Interface chemistry of a nanobody designed against an AraC/XylS-type protein

The starting design was a 124-residue nanobody directed at an HTH AraC/XylS-type domain-containing protein from Actinomycetes, possibly represented here by a single domain.

Target sequence: MRCAHGLVRSWVSGVRIRHAQDVLETTDHTVDRIAAQTGFPTTSNFRSQFTQLLGVTPGAYRKVFRPQASRTGA

Starting nanobody: QVQLQESGGGLVQAGGSLRLSCAASGRTLSDYDVGWFRQAPGKEREFVAAIRWKGGSTYDADSVKGRFAISRDNAKNTVYLQMNSLKPEDTAVYYCAANELGLLGPRASLYDYWGQGTQVTVSS

The two are predicted to dock like this:
């Protein structure tokens, strides 16, 4: 794909990583549980692929992610 | 394909504020996450902040946390970067960028569509 993009970002890993971002954003599940929920063979593989794709670890992502109007349900 | 145009740059004194705009055309931003990046002379492009279009959740770089805020106006198809407490090290060309994968994050390779940039200069 030109875009290089999209598909070239390892489409299968991108879908699982998007799912992992959703779980990191909306739950307090551990990184181990998220790796299993999202179909990664090990937590180490999940951390590596997440960090390689996004440039930050799953824990660091969750620490700085900020949901819009999360408590009041805007 | 979406086209992005930044505006709102200029010269400002340290401690001042500026709001950048990123207007999209060609398509609505309703399926894109948008990020702001900056590049100072002689340096690599650096992530600043990103906003998830659905829900409006954000992610900010540590270097600007508490000083910059990304936001959006769906009706105007526009994303903003409010920059407060500006410092000379914030001097750079600021670019907005969009990705359609739904991945919120700081890595520039996530973003397929880029604006032309707007210069921000912060003087002492």
């Amino acid at each position: 794909m030109r875009c290089a993009h999209g598909l070239v970002r390892s489409w299968v890993s991108g879908v699982r990583i998007r799912h992992a971002q959703d779980v990191l954003e909306t739950t307090d599940h551990t990184v181990d549980r998220i790796a299993a929920q999202t179909g990664f063979p090990t937590t180490s593989n999940f951390r590596s692929q997440f960090t390689q794709l996004l440039g930050v670890t799953p824990g660091a992502y969750r620490k700085v992610f900020r949901p819009q109007a999360s408590r009041t349900g805007a | 394909q979406v086209q992005l145009q930044e505006s709102g740059g200029g010269l400002v004194q340290a401690g001042g504020s500026l709001r950048l705009s990123c207007a999209a055309s060609g398509r609505t931003l309703s399926d894109y996450d948008v990020g702001w990046f900056r590049q100072a002379p002689g340096k690599e492009r650096e992530f600043v902040a990103a906003i998830r279009w659905k829900g409006g959740s954000t992610y900010d770089a540590d270097s600007v946390k508490g000083r910059f805020a990304i936001s959006r106006d769906n009706a105007k198809n526009t994303v903003y970067l409010q920059m407060n407490s500006l410092k000379p090290e914030d001097t750079a060309v600021y670019y907005c960028a969009a990705n359609e994968l739904g991945l919120l994050g700081p890595r520039a390779s996530l973003y397929d569509y880029w604006g032309q940039g707007t210069q921000v200069t912060v003087s002492s």

All structures and outcomes described here were computed rather than measured. Residues are numbered sequentially along each chain, not by an antibody scheme.

The binder's CDR3 loop laid Leu103, Leu104, Pro106 and Leu110 across a largely hydrophobic target surface that included Ile17, Leu53, Leu54, Val56, Tyr61 and Phe65. In CDR2, Arg52 formed a salt bridge with target Glu25 and hydrogen bonds to target Gln21 and Tyr61, despite lying near the like charge of target Arg18. Binder residues 57 to 60 ran along target residues 64 to 68. Each step altered the incumbent, the best design up to that point.

1. The Tyr113Asp change left the binder's predicted affinity about the same. Neither residue at this CDR3 position made steady contact with the target. Elsewhere, binder Asp60 lost its salt bridge to target Arg66 and binder Pro106 parted from target Leu54, suggesting that these contacts were dispensable. The starting design remained the incumbent.

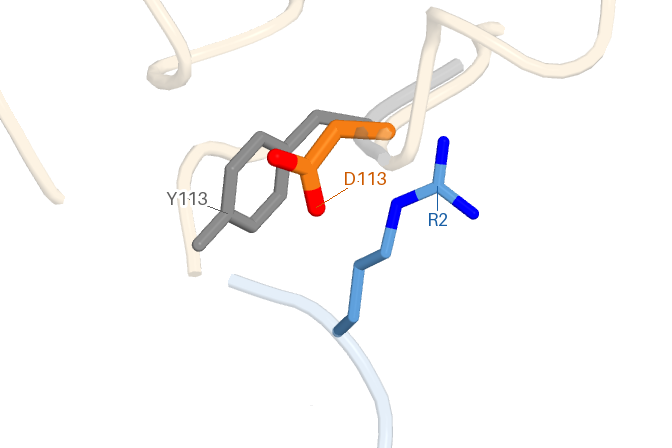
Tyr113Asp is shown with the old side chain in gray, the new one in orange and target Arg2 in blue. Here and below, any dashes link polar atoms that lie close in one sampled model; a bond that most other predictions lack is treated as absent in the text.

2. The Lys54Arg+Ala108Glu variant's modelled grip was neither clearly tighter nor looser, and it was not retained. Neither original residue, in CDR2 and CDR3 respectively, had engaged the target steadily. The variant could not be placed reliably, so its contacts offered no explanation.

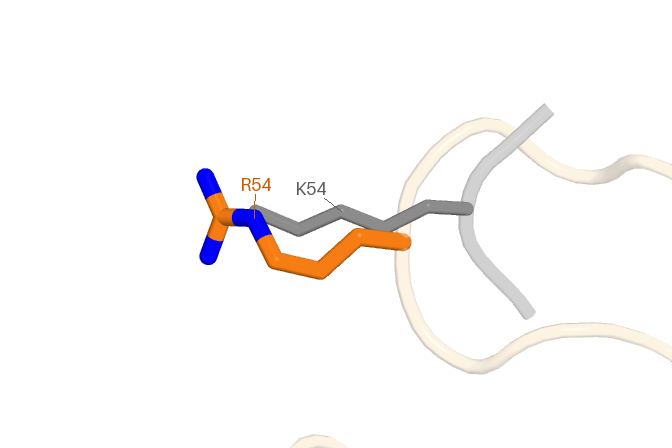
Lys54Arg is shown, with no target residue near enough to draw.

3. Overall, the Asp33Leu+Ser57Gly+Ala108Glu variant was predicted to bind far more strongly, and it became the incumbent. Binder Ser57 had rested against target Phe65 and Pro67 and hydrogen-bonded to the backbone of target Gln68, whereas glycine only grazed this segment. Binder positions 33 (CDR1) and 108 had no stable contacts before or after, and the same Asp60 and Pro106 contacts disappeared as in step 1. These losses did not explain the gain.

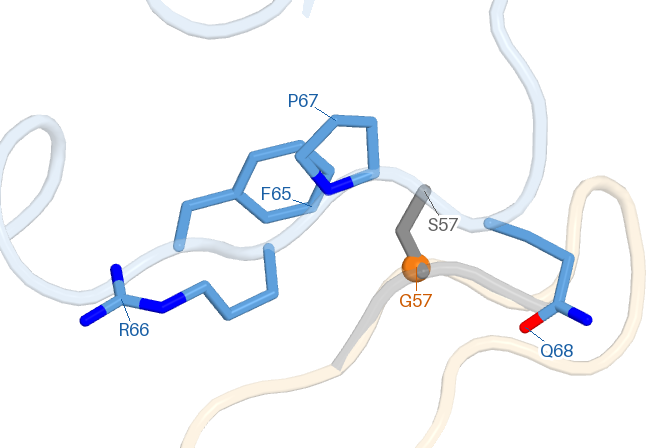
Ser57Gly is shown beside target Phe65, Arg66, Pro67 and Gln68.

4. When Arg52Asn+Gly57Tyr+Tyr59Met was introduced into the incumbent, computed binding was greatly weakened. No dependable pose emerged. Among these CDR2 changes, neutral asparagine could not reproduce the salt bridge to target Glu25, and methionine replaced a ring that had lain against target Tyr61 and Val64. Either loss, or the added bulk at binder position 57, may have contributed.

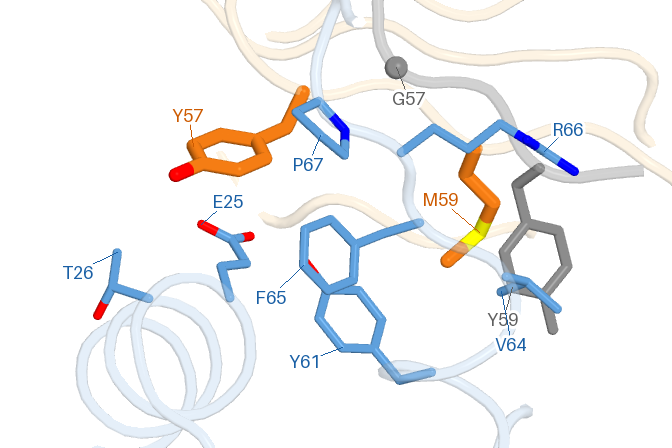
Gly57Tyr+Tyr59Met is shown with target Glu25, Thr26, Tyr61, Val64, Phe65, Arg66 and Pro67.

5. Relative to the incumbent, Arg52Lys+Leu103Phe+Leu104Tyr produced much looser predicted binding, with an uncertain pose. Binder Leu103 had nestled among target Ile17, Arg18 and Leu53, and binder Leu104 against target Tyr61 and Phe65. Aromatic rings may have fitted these sites poorly, while lysine kept arginine's charge without its broad hydrogen-bonding group.

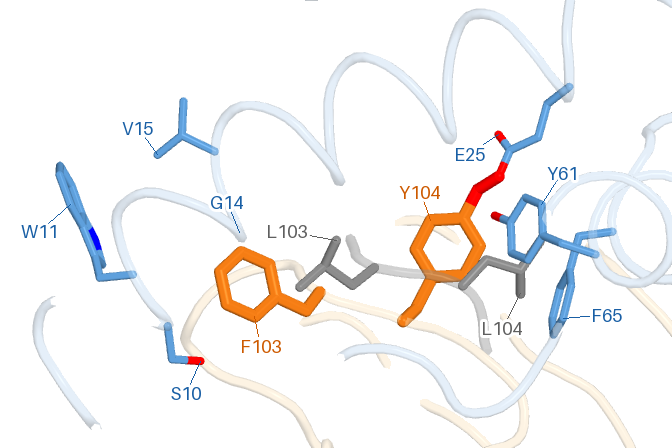
Leu103Phe+Leu104Tyr is shown with target Ser10, Trp11, Gly14, Val15, Glu25, Tyr61 and Phe65.

6. The Arg52Gly+Gly57Phe changes sharply decreased the binder's expected affinity, leaving its placement unresolved. Glycine removed the side chain that had reached target Gln21 and Glu25, and phenylalanine added bulk beside target residues 65 to 68. As in step 4, these effects could not be separated.

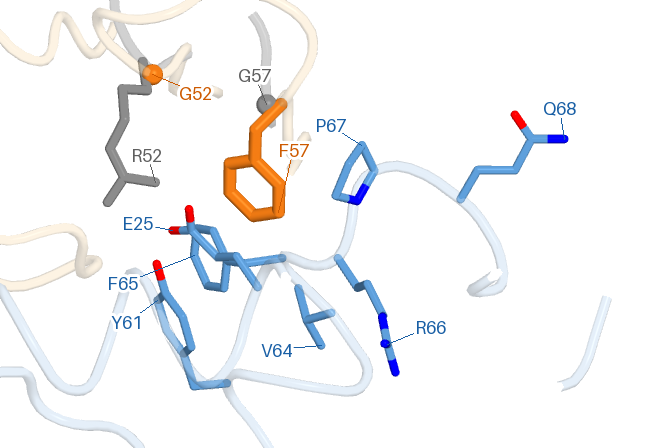
Arg52Gly+Gly57Phe is shown with target Glu25, Tyr61 and Val64 through Gln68.

7. The Asp31Asn+Gly57Ser+Pro106Val variant's modelled grip was tighter, making it the incumbent. Binder position 106 exchanged contact with target Val56 for target Phe65, the restored serine only brushed target Pro67, and binder position 31 remained unengaged. The pose shifted, so that binder Tyr59 left target Tyr61 and Val64 to hydrogen-bond with target Glu25, and binder Leu101 met target Gly14. Binder Thr58 lost its backbone hydrogen bond to target Arg66. The gain may have reflected this rearrangement as a whole.

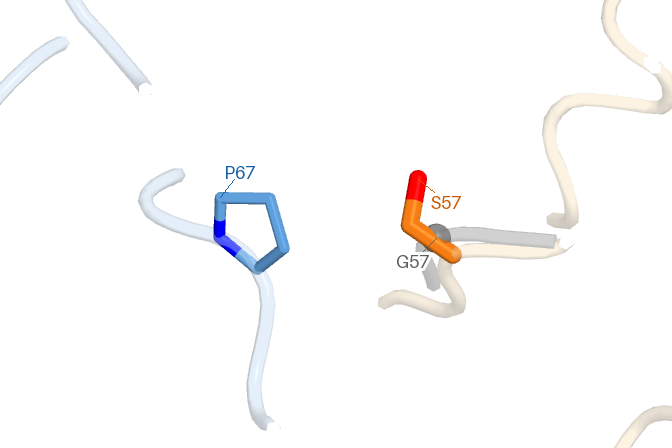
Gly57Ser is shown near target Pro67, with the old binder superimposed on the new pose.

8. All told, the Glu100Asp+Leu103Phe+Arg107Thr variant was predicted to bind far more weakly, and it lacked a credible pose. Within CDR3, Glu100 had held no steady contact, but Arg107 had hydrogen-bonded to the backbone of target Gln52 and leaned on target Leu54. Threonine may have lacked the necessary reach, or phenylalanine may have crowded the leucine's site.

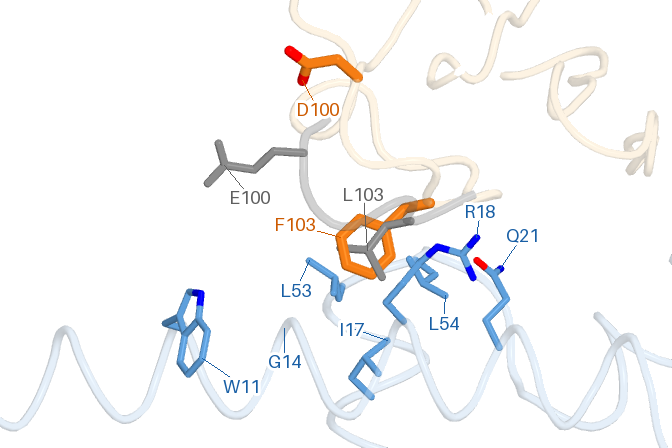
Glu100Asp+Leu103Phe is shown with target Trp11, Gly14, Ile17, Arg18, Gln21, Leu53 and Leu54.

9. Introducing Arg52Thr+Arg107Pro into the incumbent severely weakened computed binding. The new geometry was uncertain, but the changes removed arginines that had tied CDR2 to target Gln21 and Glu25, and CDR3 to target Gln52 and Leu54. Proline also restricts the backbone and lacks an amide hydrogen, which may have disturbed the loop.

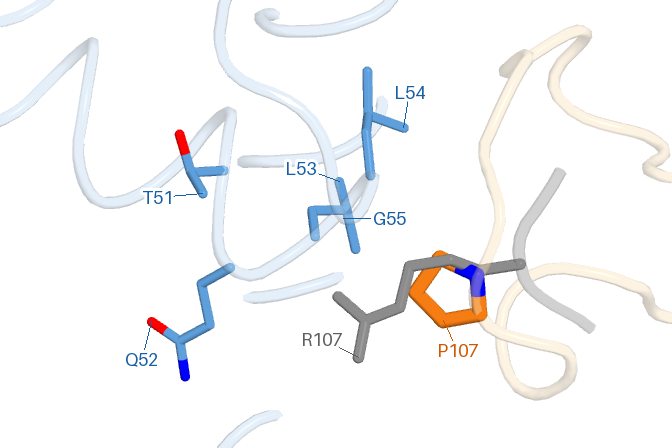
Arg107Pro is shown beside target Thr51, Gln52, Leu53, Leu54 and Gly55.

10. Compared with the incumbent, Leu33Val produced tighter predicted binding and was carried forward. Neither side chain contacted the target steadily, so the smaller, β-branched valine probably acted indirectly, perhaps through loop packing. In a shifted pose, binder Ser57 replaced Tyr59 as a hydrogen-bond partner of target Glu25, binder Tyr59 settled against target Val56, and binder Thr58 regained its backbone bond to target Arg66. Binder Leu101 and Leu103 lost contact with target Gly14 and Leu53, respectively.

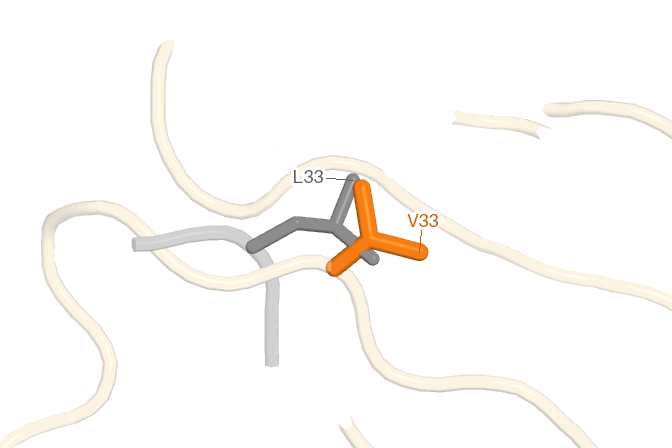
Leu33Val is shown, with no target residue close enough to appear.

11. The Gly56Lys+Leu101Tyr+Leu104Lys changes greatly reduced the binder's expected affinity. Binder Lys56 found no steady partner, but Tyr101 gained packing against target Ser10, Trp11 and Gly14. Binder Lys104 kept the backbone hydrogen bond to target Gln21 and formed a salt bridge with target Glu25. The pose moved, binder Arg52 switched from target Glu25 to Asp22, and binder Ser57 and Thr58 lost their hydrogen bonds. Lys104 may therefore have competed for an acidic residue that was already well paired.

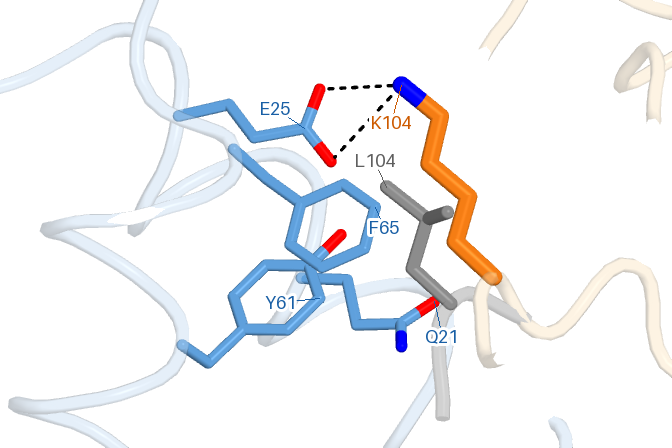
Leu104Lys is shown with target Gln21, Glu25, Tyr61 and Phe65.

12. The Ser57Thr+Gly102Glu variant gripped the target more tightly in the model and became the incumbent. Threonine, with its extra methyl group, traded the hydrogen bond to target Glu25 for packing against target Phe65. Binder Glu102 preserved glycine's backbone hydrogen bond to target Arg18, and binder Leu103 recovered contact with target Leu53. Better packing or a negative charge near target Arg18 could have helped, although no new salt bridge appeared.

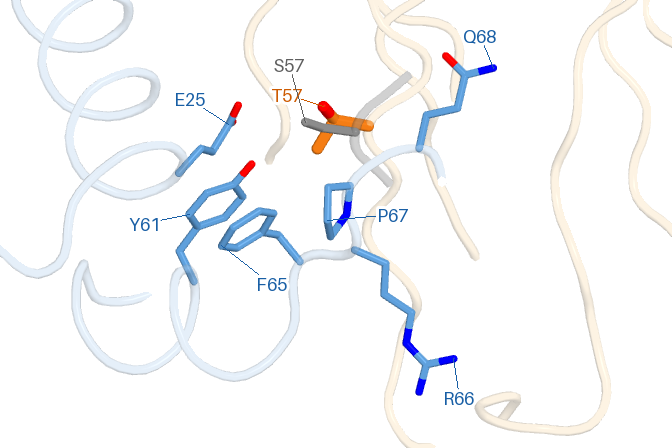
Ser57Thr is shown with target Glu25, Tyr61 and Phe65 through Gln68.

13. Taken together, Arg52Tyr+Thr57Phe+Val106Ala gave far weaker predicted binding and no trustworthy pose. Tyrosine could not supply the charge that had paired with target Glu25, and phenylalanine was much larger than the threonine beside target Phe65. Alanine offered less surface where valine had met target Gly55 and Val56. Any of these could have mattered.

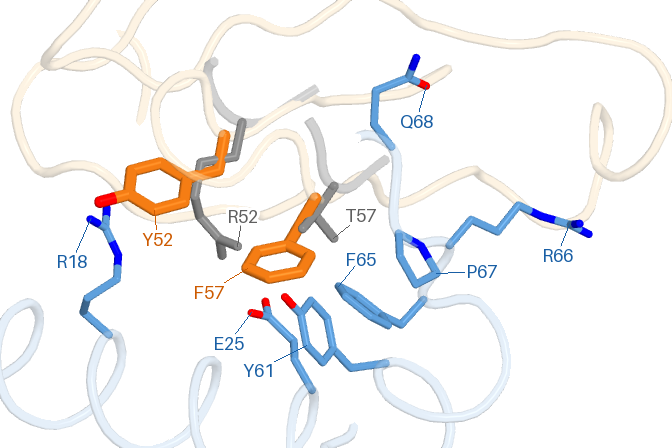
Arg52Tyr+Thr57Phe is shown with target Arg18, Glu25, Tyr61 and Phe65 through Gln68.

14. When Arg52Glu+Glu102Leu entered the incumbent, computed binding fell steeply and the pose became doubtful. Reversing the charge at binder position 52 plausibly replaced attraction to target Glu25 with repulsion, outweighing any benefit near target Arg18. Leucine also removed a negative charge from the residue whose backbone had bonded to that arginine.

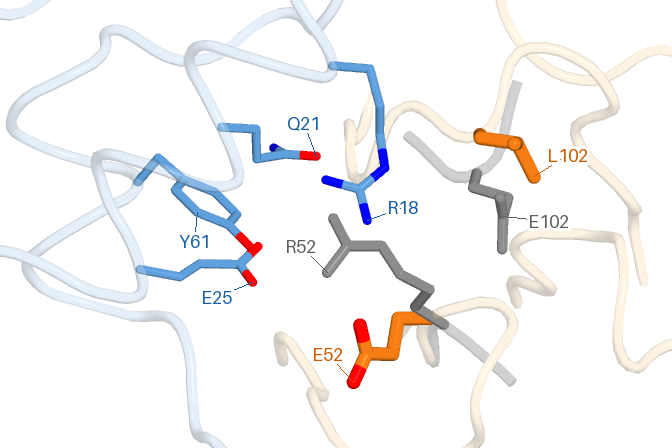
Arg52Glu+Glu102Leu is shown superimposed on the earlier pose, with target Arg18, Gln21, Glu25 and Tyr61.

15. Against the incumbent, Leu103Glu produced much looser predicted binding. Leucine had fitted against target Ile17, Arg18, Leu53 and Leu54, whereas glutamate merely skimmed the site, and binder Arg107 lost its backbone hydrogen bond to target Leu54. This isolated change suggested that the site favored nonpolar packing despite the neighbouring positive charge.

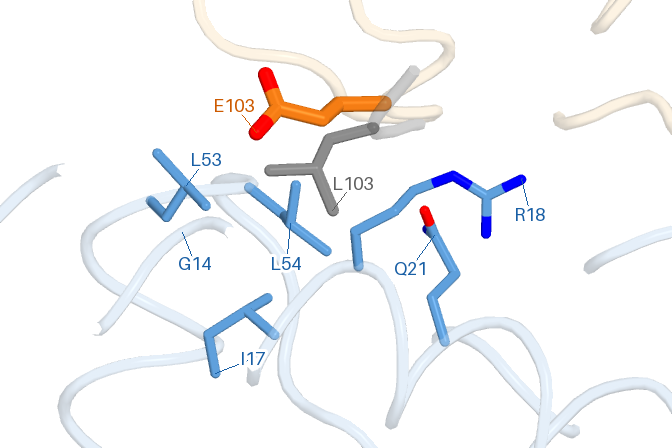
Leu103Glu is shown with target Gly14, Ile17, Arg18, Gln21, Leu53 and Leu54.

16. The Leu104Glu change greatly lowered the binder's expected affinity and left no reliable pose. Leucine had lain against target Tyr61 while its backbone hydrogen-bonded to target Gln21. A carboxylate probably suited that aromatic surface poorly and may have been repelled by target Glu25.

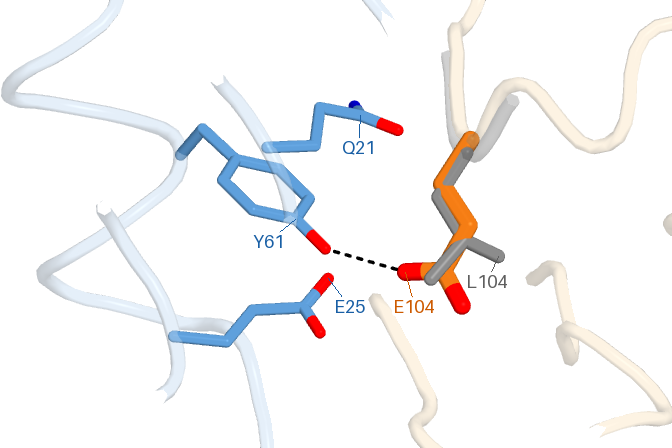
Leu104Glu is shown with target Gln21, Glu25 and Tyr61.

The best design came from step 12 and differed from the start by Asp31Asn+Asp33Val+Ser57Thr+Gly102Glu+Pro106Val+Ala108Glu. Its interface was modelled with confidence, and its predicted binding was far stronger than that of the starting design.

Final nanobody: QVQLQESGGGLVQAGGSLRLSCAASGRTLSNYVVGWFRQAPGKEREFVAAIRWKGGTTYDADSVKGRFAISRDNAKNTVYLQMNSLKPEDTAVYYCAANELELLGVRESLYDYWGQGTQVTVSS

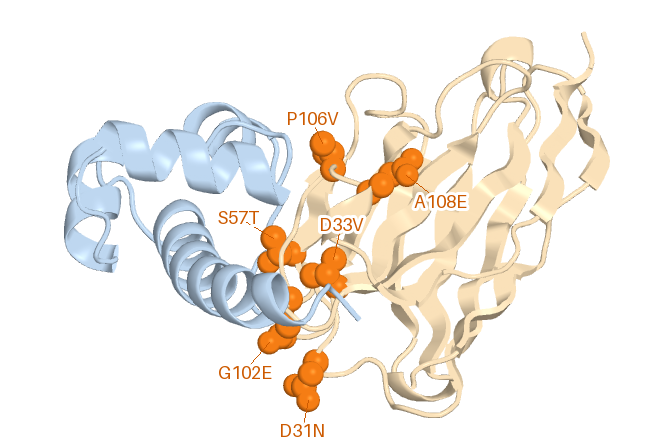
The final complex is shown with the target in pale blue, the binder in pale orange and side chains that differ from the start as orange spheres.

The predictions favored a hydrophobic CDR3, with Leu103 and Leu110 against target Leu53 and Leu54, Leu104 against target Tyr61, and Val106 against target Gly55 and Val56. In CDR2, they favored compact Thr57 beside target Phe65 and aromatic Tyr59 across target Val56, Tyr61, Val64 and Phe65. Binder Arg52 supplied the polar link to target Gln21 and Glu25, while binder Thr58, Val106 and Arg107 hydrogen-bonded to the target's backbone. Outside the direct contacts, valine was preferred to leucine at binder position 33.

The clearest change to avoid was glutamate at binder position 103 or 104, each unfavorable alone. The predictions also disfavored every variant that replaced binder Arg52 or Arg107, placed an aromatic residue at 57, 103 or 104, or put lysine at 104, although these changes always came with others and their individual costs remained uncertain.